An arginine on a helix of octanoyltransferase from Agaricomycetes sits among acidic and aliphatic neighbours, at the site where this nanobody is modelled.

Target sequence: MLPILTHTFRRPLPYLPTLLAQNKIHAFQLENRRVDPDGTPDVVLLLEHRPVYTAGRRQKLDDLEVERDRLQGIGADWVQTDRGGQTTYHGPGQLTVYPLLDIGRNKVPIRDYICNLELSLREHLKIHYKLTHYPSEHTGVFLSPDEKIASIGVHVRHRLTTHGIAMNITKEPTAWFDQVVACGLDGVRAASIEGASGKHVSVPQEAQKFAEIFSKKMGRDLRPLDESHPAIWDIVQDLEQKALAAGPWHNKPTTFR

Starting nanobody: QLQLVESGGGLVQPGGSLRLSCEASGFTFSSGLMGWYRQAPGKQRELVAFISRNGTMIYADSVKGRFTISRDNAKNTVYLQMNSLRPEDTAIYYCAALAGIDGERKYYWGKGTPVTVSS

Co-folded model of the target and the binder:
Amino acid sequence: MLPILTHTFRRPLPYLPTLLAQNKIHAFQLENRRVDPDGTPDVVLLLEHRPVYTAGRRQKLDDLEVERDRLQGIGADWVQTDRGGQTTYHGPGQLTVYPLLDIGRNKVPIRDYICNLELSLREHLKIHYKLTHYPSEHTGVFLSPDEKIASIGVHVRHRLTTHGIAMNITKEPTAWFDQVVACGLDGVRAASIEGASGKHVSVPQEAQKFAEIFSKKMGRDLRPLDESHPAIWDIVQDLEQKALAAGPWHNKPTTFR
Amino acid sequence: QLQLVESGGGLVQPGGSLRLSCEASGFTFSSGLMGWYRQAPGKQRELVAFISRNGTMIYADSVKGRFTISRDNAKNTVYLQMNSLRPEDTAIYYCAALAGIDGERKYYWGKGTPVTVSS
């Protein structure tokens, strides 16, 4: 089994260019699989986003403009997506991981793929922070009936995955999550590793630790992406340049003028 | 079913004050996000003020410093104190609630209360 190619971004990424980059990698994987089914690489992207609210595939259209205008008014971006789930938040202080995998070639059913994402998140929390998950009927990872620390939202086409998971590392995402109804559930609030453990943490350090657990749960070695895969390398480097050019963002929701 | 009932609208002179109230029923009020929108004739509905369950308040630029939103969870009521009113504040004011029900997030709207600011 070929290793999964990884890339960890150094700067928070603008959401729409990142979504487009995922789609470009997906298209490459789909096309290349037809001519080299055993040699087409799997990819995992590890990152933070700039503050953004994303609407999932199941969002009600009638209220989207009202919510978009409100959430943009507090300083976040807004993007409609094709992933599963409802409106959620991404931003600094949250580790986002996008596995771009061929689950058909790897003989992994969609349900098992989602389960492995959940188990990776649960193990990370337990091993490094002694935080035990709460068994919830809802997708994602909860620490109690009303505290959600990580979300899972995936999209699968042609047995190739996009989107993935997000886990709250620092307390910074909490104020932004307070502006939405998470999972469509009243009373659910965002938790974070920092808030639940009381420890100083950073997204880059948690990304490294999570990647090791993800590798074990997937049964796949990881290898840093480099120039030996130029089609994917060029997409990722273009995204790094867009992140560098993107300018400042709001550190917390603001009262606007 | 969740119901929102606004009150406190009316006619007032420029520079005057009004206090709008919105009572919610059929809903766990303390976990919802609540706010006020307004719509003037021929214009789109616009946000006036919004308050989260933890008390974070958001105001439209045009009303900041003049309007104050607050909530009383014991009475399931959200208020909008409107001071230093101007003719451009003339609109129908709507109470809004954002709540999650059975895994779906929805906006609920009151019927509106008219506010007229004129000599």

All structures and outcomes here are computed, not measured. Numbering runs sequentially along each chain, not by an antibody scheme, and residues are the binder's unless marked as the target's. Each mutant is compared with the baseline, the best design so far.

Q: The backbone of CDR3's Gly103 hydrogen-bonds to target Gln86. How does binding shift, if at all, with Gly103Met?

A: Predicted binding shifts downward. Methionine only grazes target Gly85 and Gln86, while Leu98 and Arg105 lose their packing against target Val181. The loop may need glycine's flexibility here.

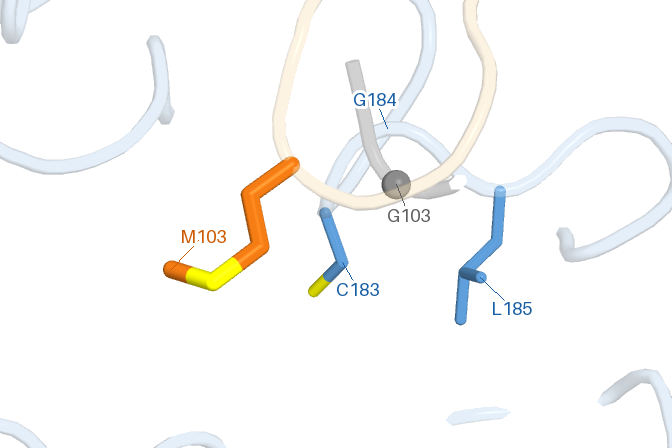
Gly103Met near target Cys183, Gly184 and Leu185, with the old residue gray, the new orange and the target blue. In every panel, a dashed line is a polar contact in that particular model; a bond that most other predictions lack is treated as absent in the text.

Q: Arg105 in CDR3 forms a salt bridge with target Glu67, hydrogen-bonds to target Thr87 and touches target Val181. Would you expect Arg105Glu to help engagement?

A: No, modelled engagement seems about the same. Glutamate keeps the Val181 contact and hydrogen-bonds to that residue's backbone, perhaps offsetting repulsion from target Glu67.

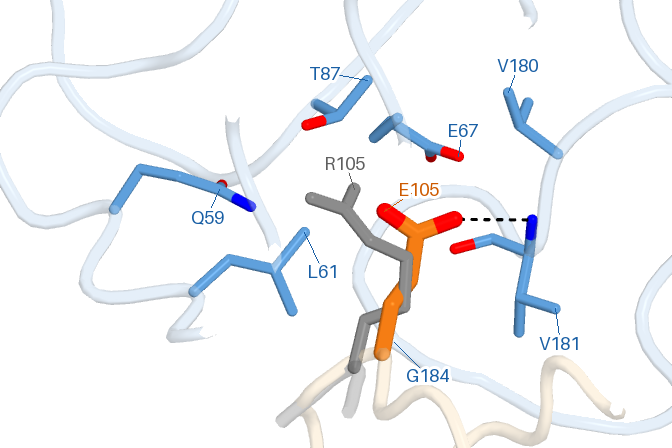
Arg105Glu among target Glu67, Thr87 and Val181.

Q: How does Arg105Ala, trimming the same salt-bridging arginine to a methyl group, affect the bound state?

A: The predicted bound state is stabilised, and this becomes the baseline. Alanine still touches target Val181, its backbone hydrogen-bonds to target Gln86, and Arg53 gains a hydrogen bond to target Gly187. A small residue may let the loop settle better.

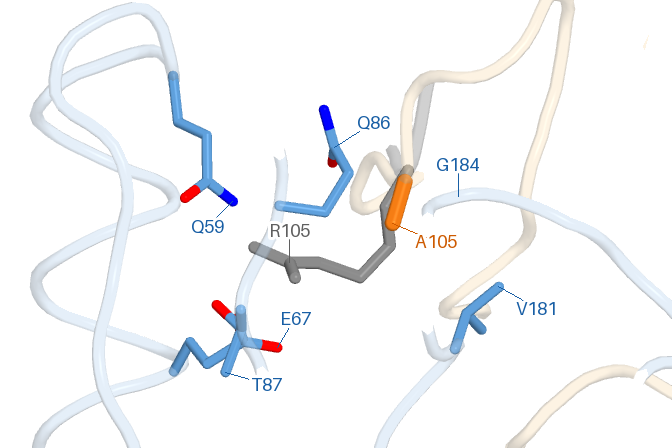
Arg105Ala with target Glu67, Gln86 and Val181.

Q: Lys106 in CDR3 just brushes target Asp63. Does Lys106Arg shift binding?

A: Computed binding hardly shifts, so lysine stays. Arginine lies near the like charge of target Lys60. Ser30 and Ile58 gain contacts while Arg53 loses those with target Gly187, changes that may cancel.

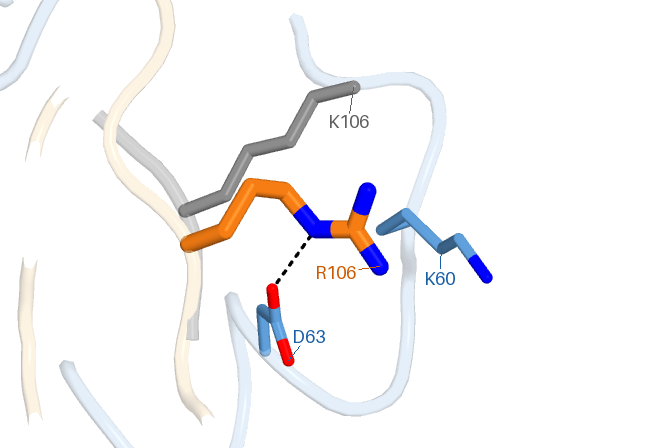
Lys106Arg beside target Lys60 and Asp63.

Q: Arg53 in CDR2 contacts target Gly187 and Arg189, and the backbone of CDR3's Gly100 hydrogen-bonds to target Asp186. Should Arg53Lys + Gly100Lys help engagement?

A: Yes, the pair is predicted to help, and both join the baseline. The pose shifts: Lys53 has no lasting contact, Lys100 meets target Val181, and Thr56 settles against target Ala175 and Asp178. Less repulsion from target Arg189 may contribute, but neither substitution can be credited alone.

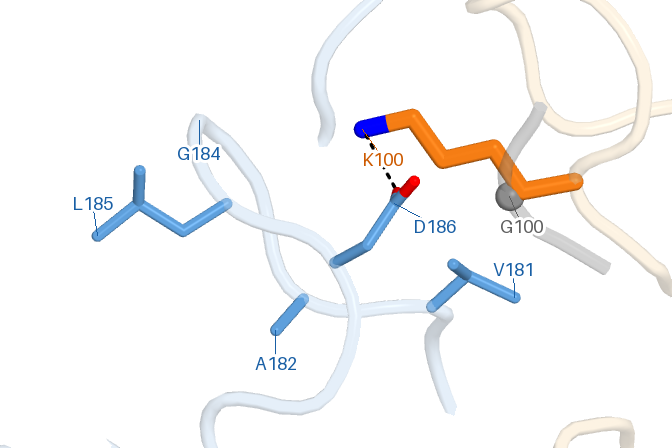
Gly100Lys with target Val181, Ala182 and Asp186.

Q: Glu104 in CDR3 rests against target Arg58 and Gln59, hydrogen-bonding to the latter's backbone. What does Glu104Lys do to the bound state?

A: The modelled complex is destabilised. Lysine trades those contacts for a salt bridge with target Asp62, while Tyr37 and Ala105 lose packing against target Val66 and Val181, respectively. The new charge pair apparently cannot repay these losses.

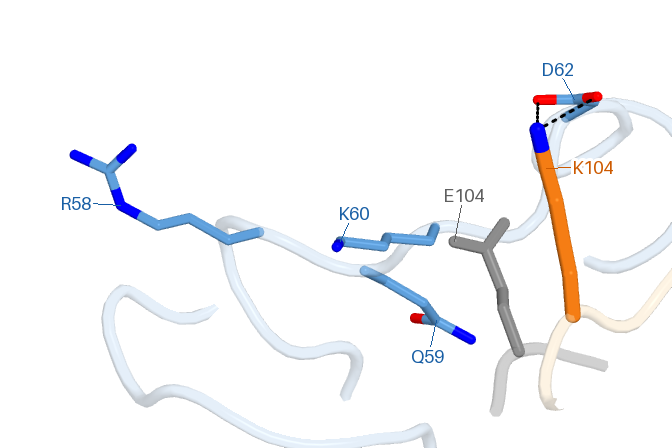
Glu104Lys near target Arg58, Gln59 and Asp62.

Q: Phe50 in CDR2 lies against the target's helical Arg70. How does binding respond to Phe50Glu?

A: Predicted binding falls sharply, and no reliable pose emerges. Although glutamate offers an opposite charge, the arginine may be better served by a broad ring to lie against.

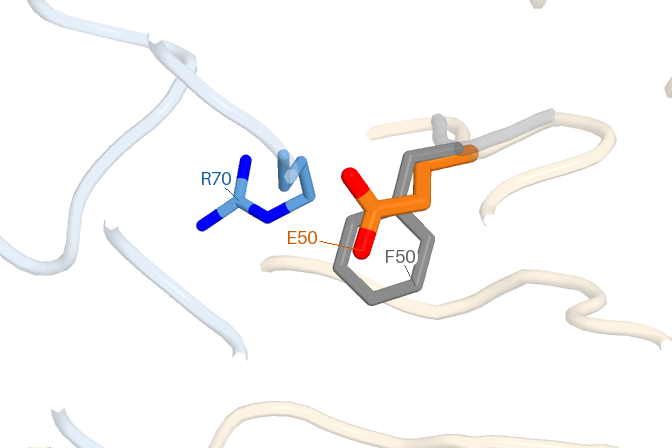
Phe50Glu laid onto the baseline pose beside target Arg70.

Q: Met57 in CDR2 skims target residues Pro253 to Thr255. Tyr107 in CDR3 nestles against target Asp63, Val66 and Glu67, hydrogen-bonding to target Glu67 and Arg70. Would Met57Pro + Tyr107Leu aid engagement?

A: No, it is expected to hinder engagement greatly, leaving the binder's placement uncertain. Leucine lacks tyrosine's ring and hydroxyl, and proline could distort CDR2, so either might be responsible.

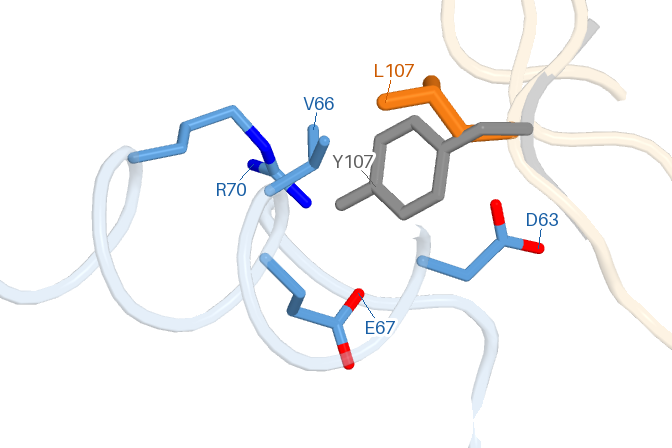
Tyr107Leu laid onto the baseline pose with target Asp63, Val66, Glu67 and Arg70.

Q: Ser52 in CDR2 touches target Asp178. How would you characterise the impact of Ser52Thr?

A: The computed bound state is destabilised. Threonine reaches both target Asp178 and Gln179, but Thr56 loses its packing against that aspartate. The extra methyl may crowd its neighbour.

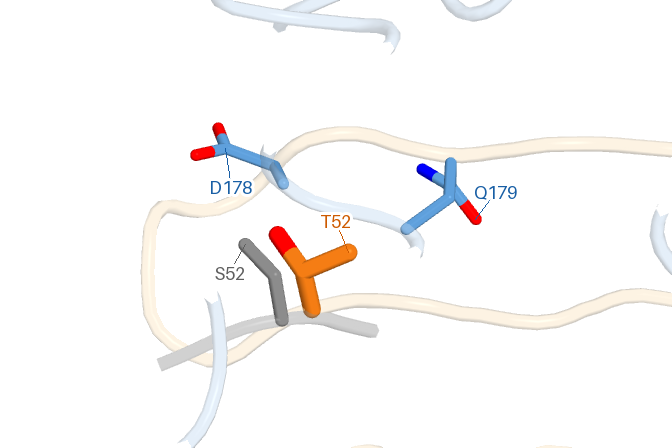
Ser52Thr beside target Asp178 and Gln179.

Q: Thr56 in CDR2 sits against target Ala175 and hydrogen-bonds to target Asp178. Which way, if either, does Thr56Lys move binding?

A: Predicted binding moves far downward, with no dependable pose. Lysine could in principle pair with the aspartate, but is probably too long for this spot.

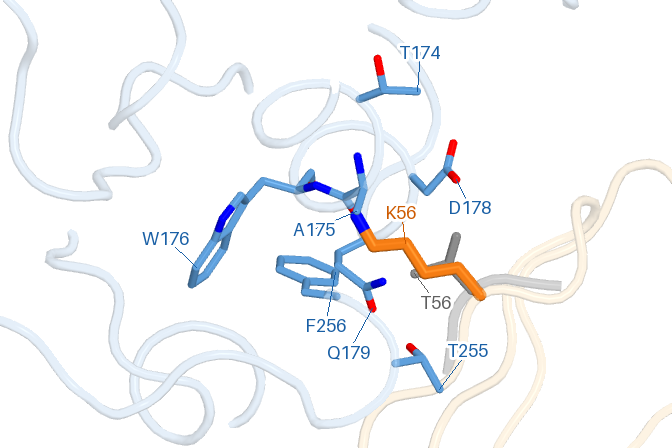
Thr56Lys laid onto the baseline pose near target Ala175, Asp178 and Gln179.

Q: Asn54 in CDR2 hydrogen-bonds to target Asp178, while Tyr107 lies along the target's Arg70 helix. Would you expect Asn54Asp + Tyr107Trp to help?

A: No, modelled engagement suffers badly, and no trustworthy pose is found. Aspartate may repel target Asp178 and tryptophan may be too bulky, but their effects cannot be separated.

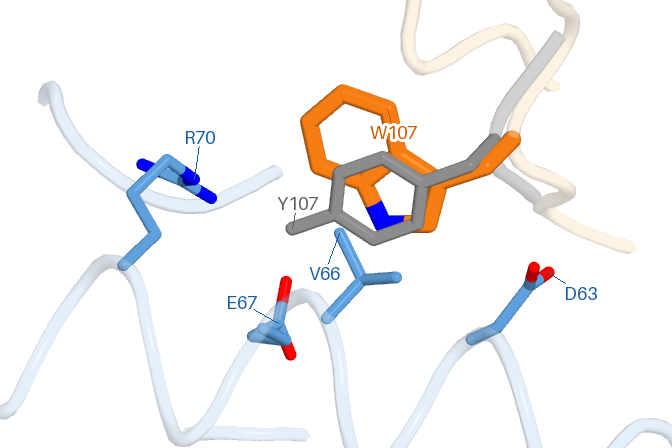
Tyr107Trp laid onto the baseline pose with target Asp63, Val66, Glu67 and Arg70.

Q: Besides its side-chain contacts, Tyr107 hydrogen-bonds through its backbone to target Asp63. How does Tyr107Asp alone affect the bound state?

A: The predicted complex is strongly destabilised and has no convincing arrangement. This isolates position 107, where aspartate presumably sacrifices ring packing and brings negative charge near target Asp63 and Glu67.

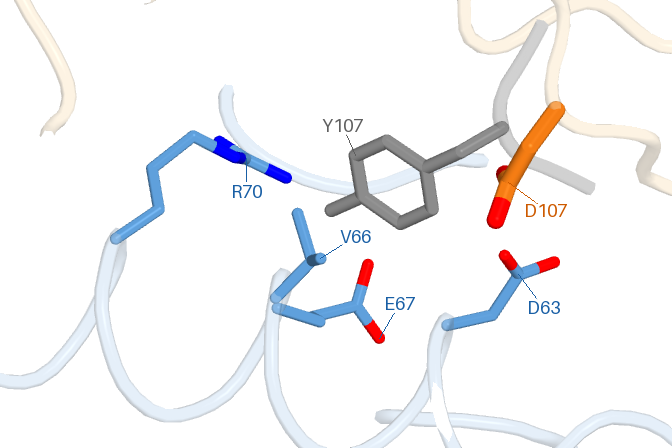
Tyr107Asp laid onto the baseline pose with target Asp63, Val66, Glu67 and Arg70.

Q: Phe50Gln replaces the ring against target Arg70 with a neutral amide. Does binding shift?

A: Computed binding drops steeply. The binder adopts a different pose, with glutamine scarcely reaching target Val181. Since both glutamine and glutamate fare poorly, losing the ring is a likelier cause than charge alone.

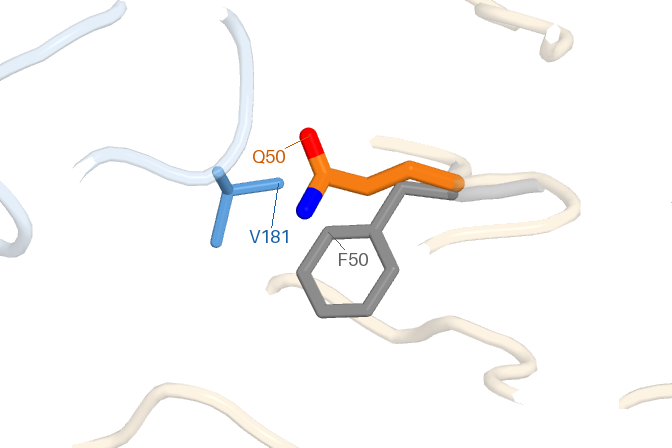
Phe50Gln near target Val181, with the baseline binder laid onto the new pose.

Q: Leu98 in CDR3 leans on target Val181. Should Leu98Val improve engagement?

A: No, it is predicted to hinder it. Valine keeps that contact, and Met57 gains one with target Phe256, so the contacts do not explain the decline.

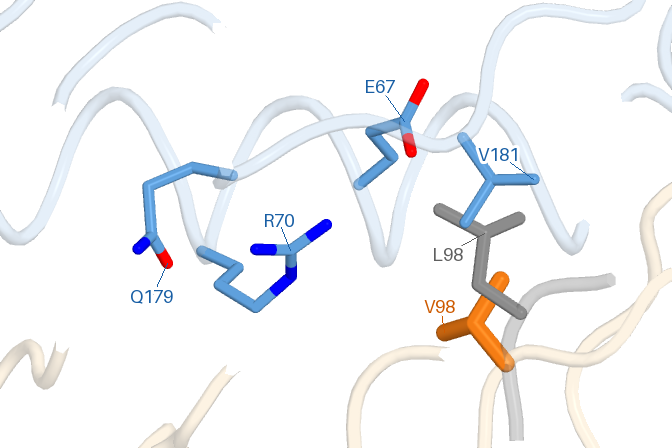
Leu98Val among target Arg70, Gln179 and Val181.

Q: Ile58 in CDR2 touches target Arg70, Ile74, Gln179 and Pro253. What is the impact of Ile58Glu?

A: The modelled bound state is greatly destabilised, and the binder cannot be placed reliably. Burying a charge against the target's isoleucine and proline is probably costly, even with an arginine nearby.

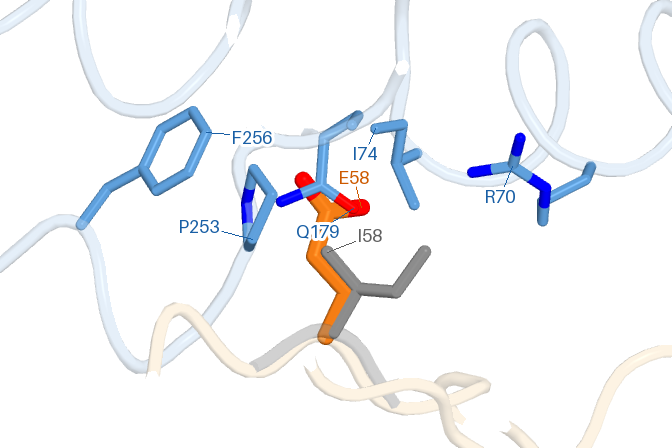
Ile58Glu laid onto the baseline pose among target Arg70, Ile74, Gln179 and Pro253.

Q: Asn54Phe replaces the amide that hydrogen-bonds to target Asp178. How does binding shift, if at all?

A: Predicted binding shifts upward, and the substitution is kept. Phenylalanine lies against target Asp178 and Arg189, although Ile58 loses contact with target Pro253. The ring's broader packing seems to outweigh the hydrogen bond.

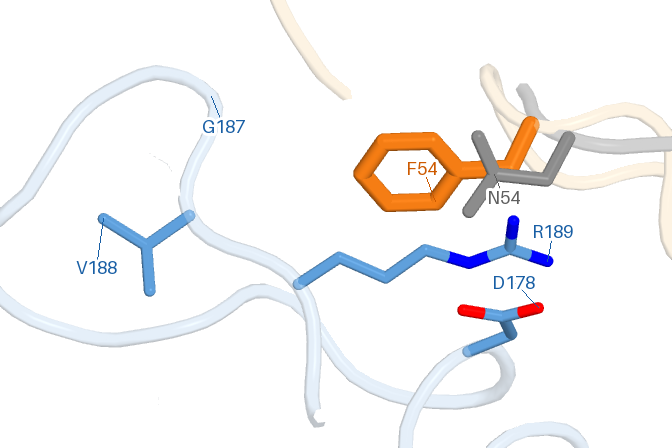
Asn54Phe with target Asp178, Val188 and Arg189.

The best design overall carries Arg53Lys + Asn54Phe + Gly100Lys + Arg105Ala and is predicted to bind far better than the start. Its interface is modelled with confidence, and Lys53 now forms a salt bridge with target Asp186.

Final nanobody: QLQLVESGGGLVQPGGSLRLSCEASGFTFSSGLMGWYRQAPGKQRELVAFISKFGTMIYADSVKGRFTISRDNAKNTVYLQMNSLRPEDTAIYYCAALAKIDGEAKYYWGKGTPVTVSS

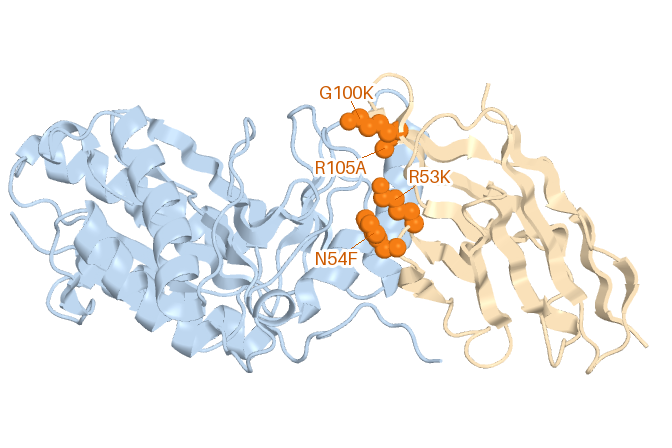
The final complex, with the target pale blue, the binder pale orange and the substituted side chains as orange spheres.

The predictions favor a binder that covers the target's Arg70 helix with rings and nonpolar groups: Phe50 against the arginine, Tyr107 supplying both packing and hydrogen bonds, and Ile58 against target Ile74. Around target Asp178, they favor compact Ser52 and Thr56 alongside an aromatic ring at 54. In CDR3, they prefer Leu98 and a small Ala105 against target Val181, with glycine at 103 and glutamate at 104. The lysines at 53 and 100 are supported only as a pair.

They disfavor polar replacements for Phe50, acids at 58 or 107, lysine at 56 or 104, and even the modest changes Ser52Thr and Leu98Val. On this modelled surface, a nearby opposite charge is a poor reason to give up a side chain that already fits.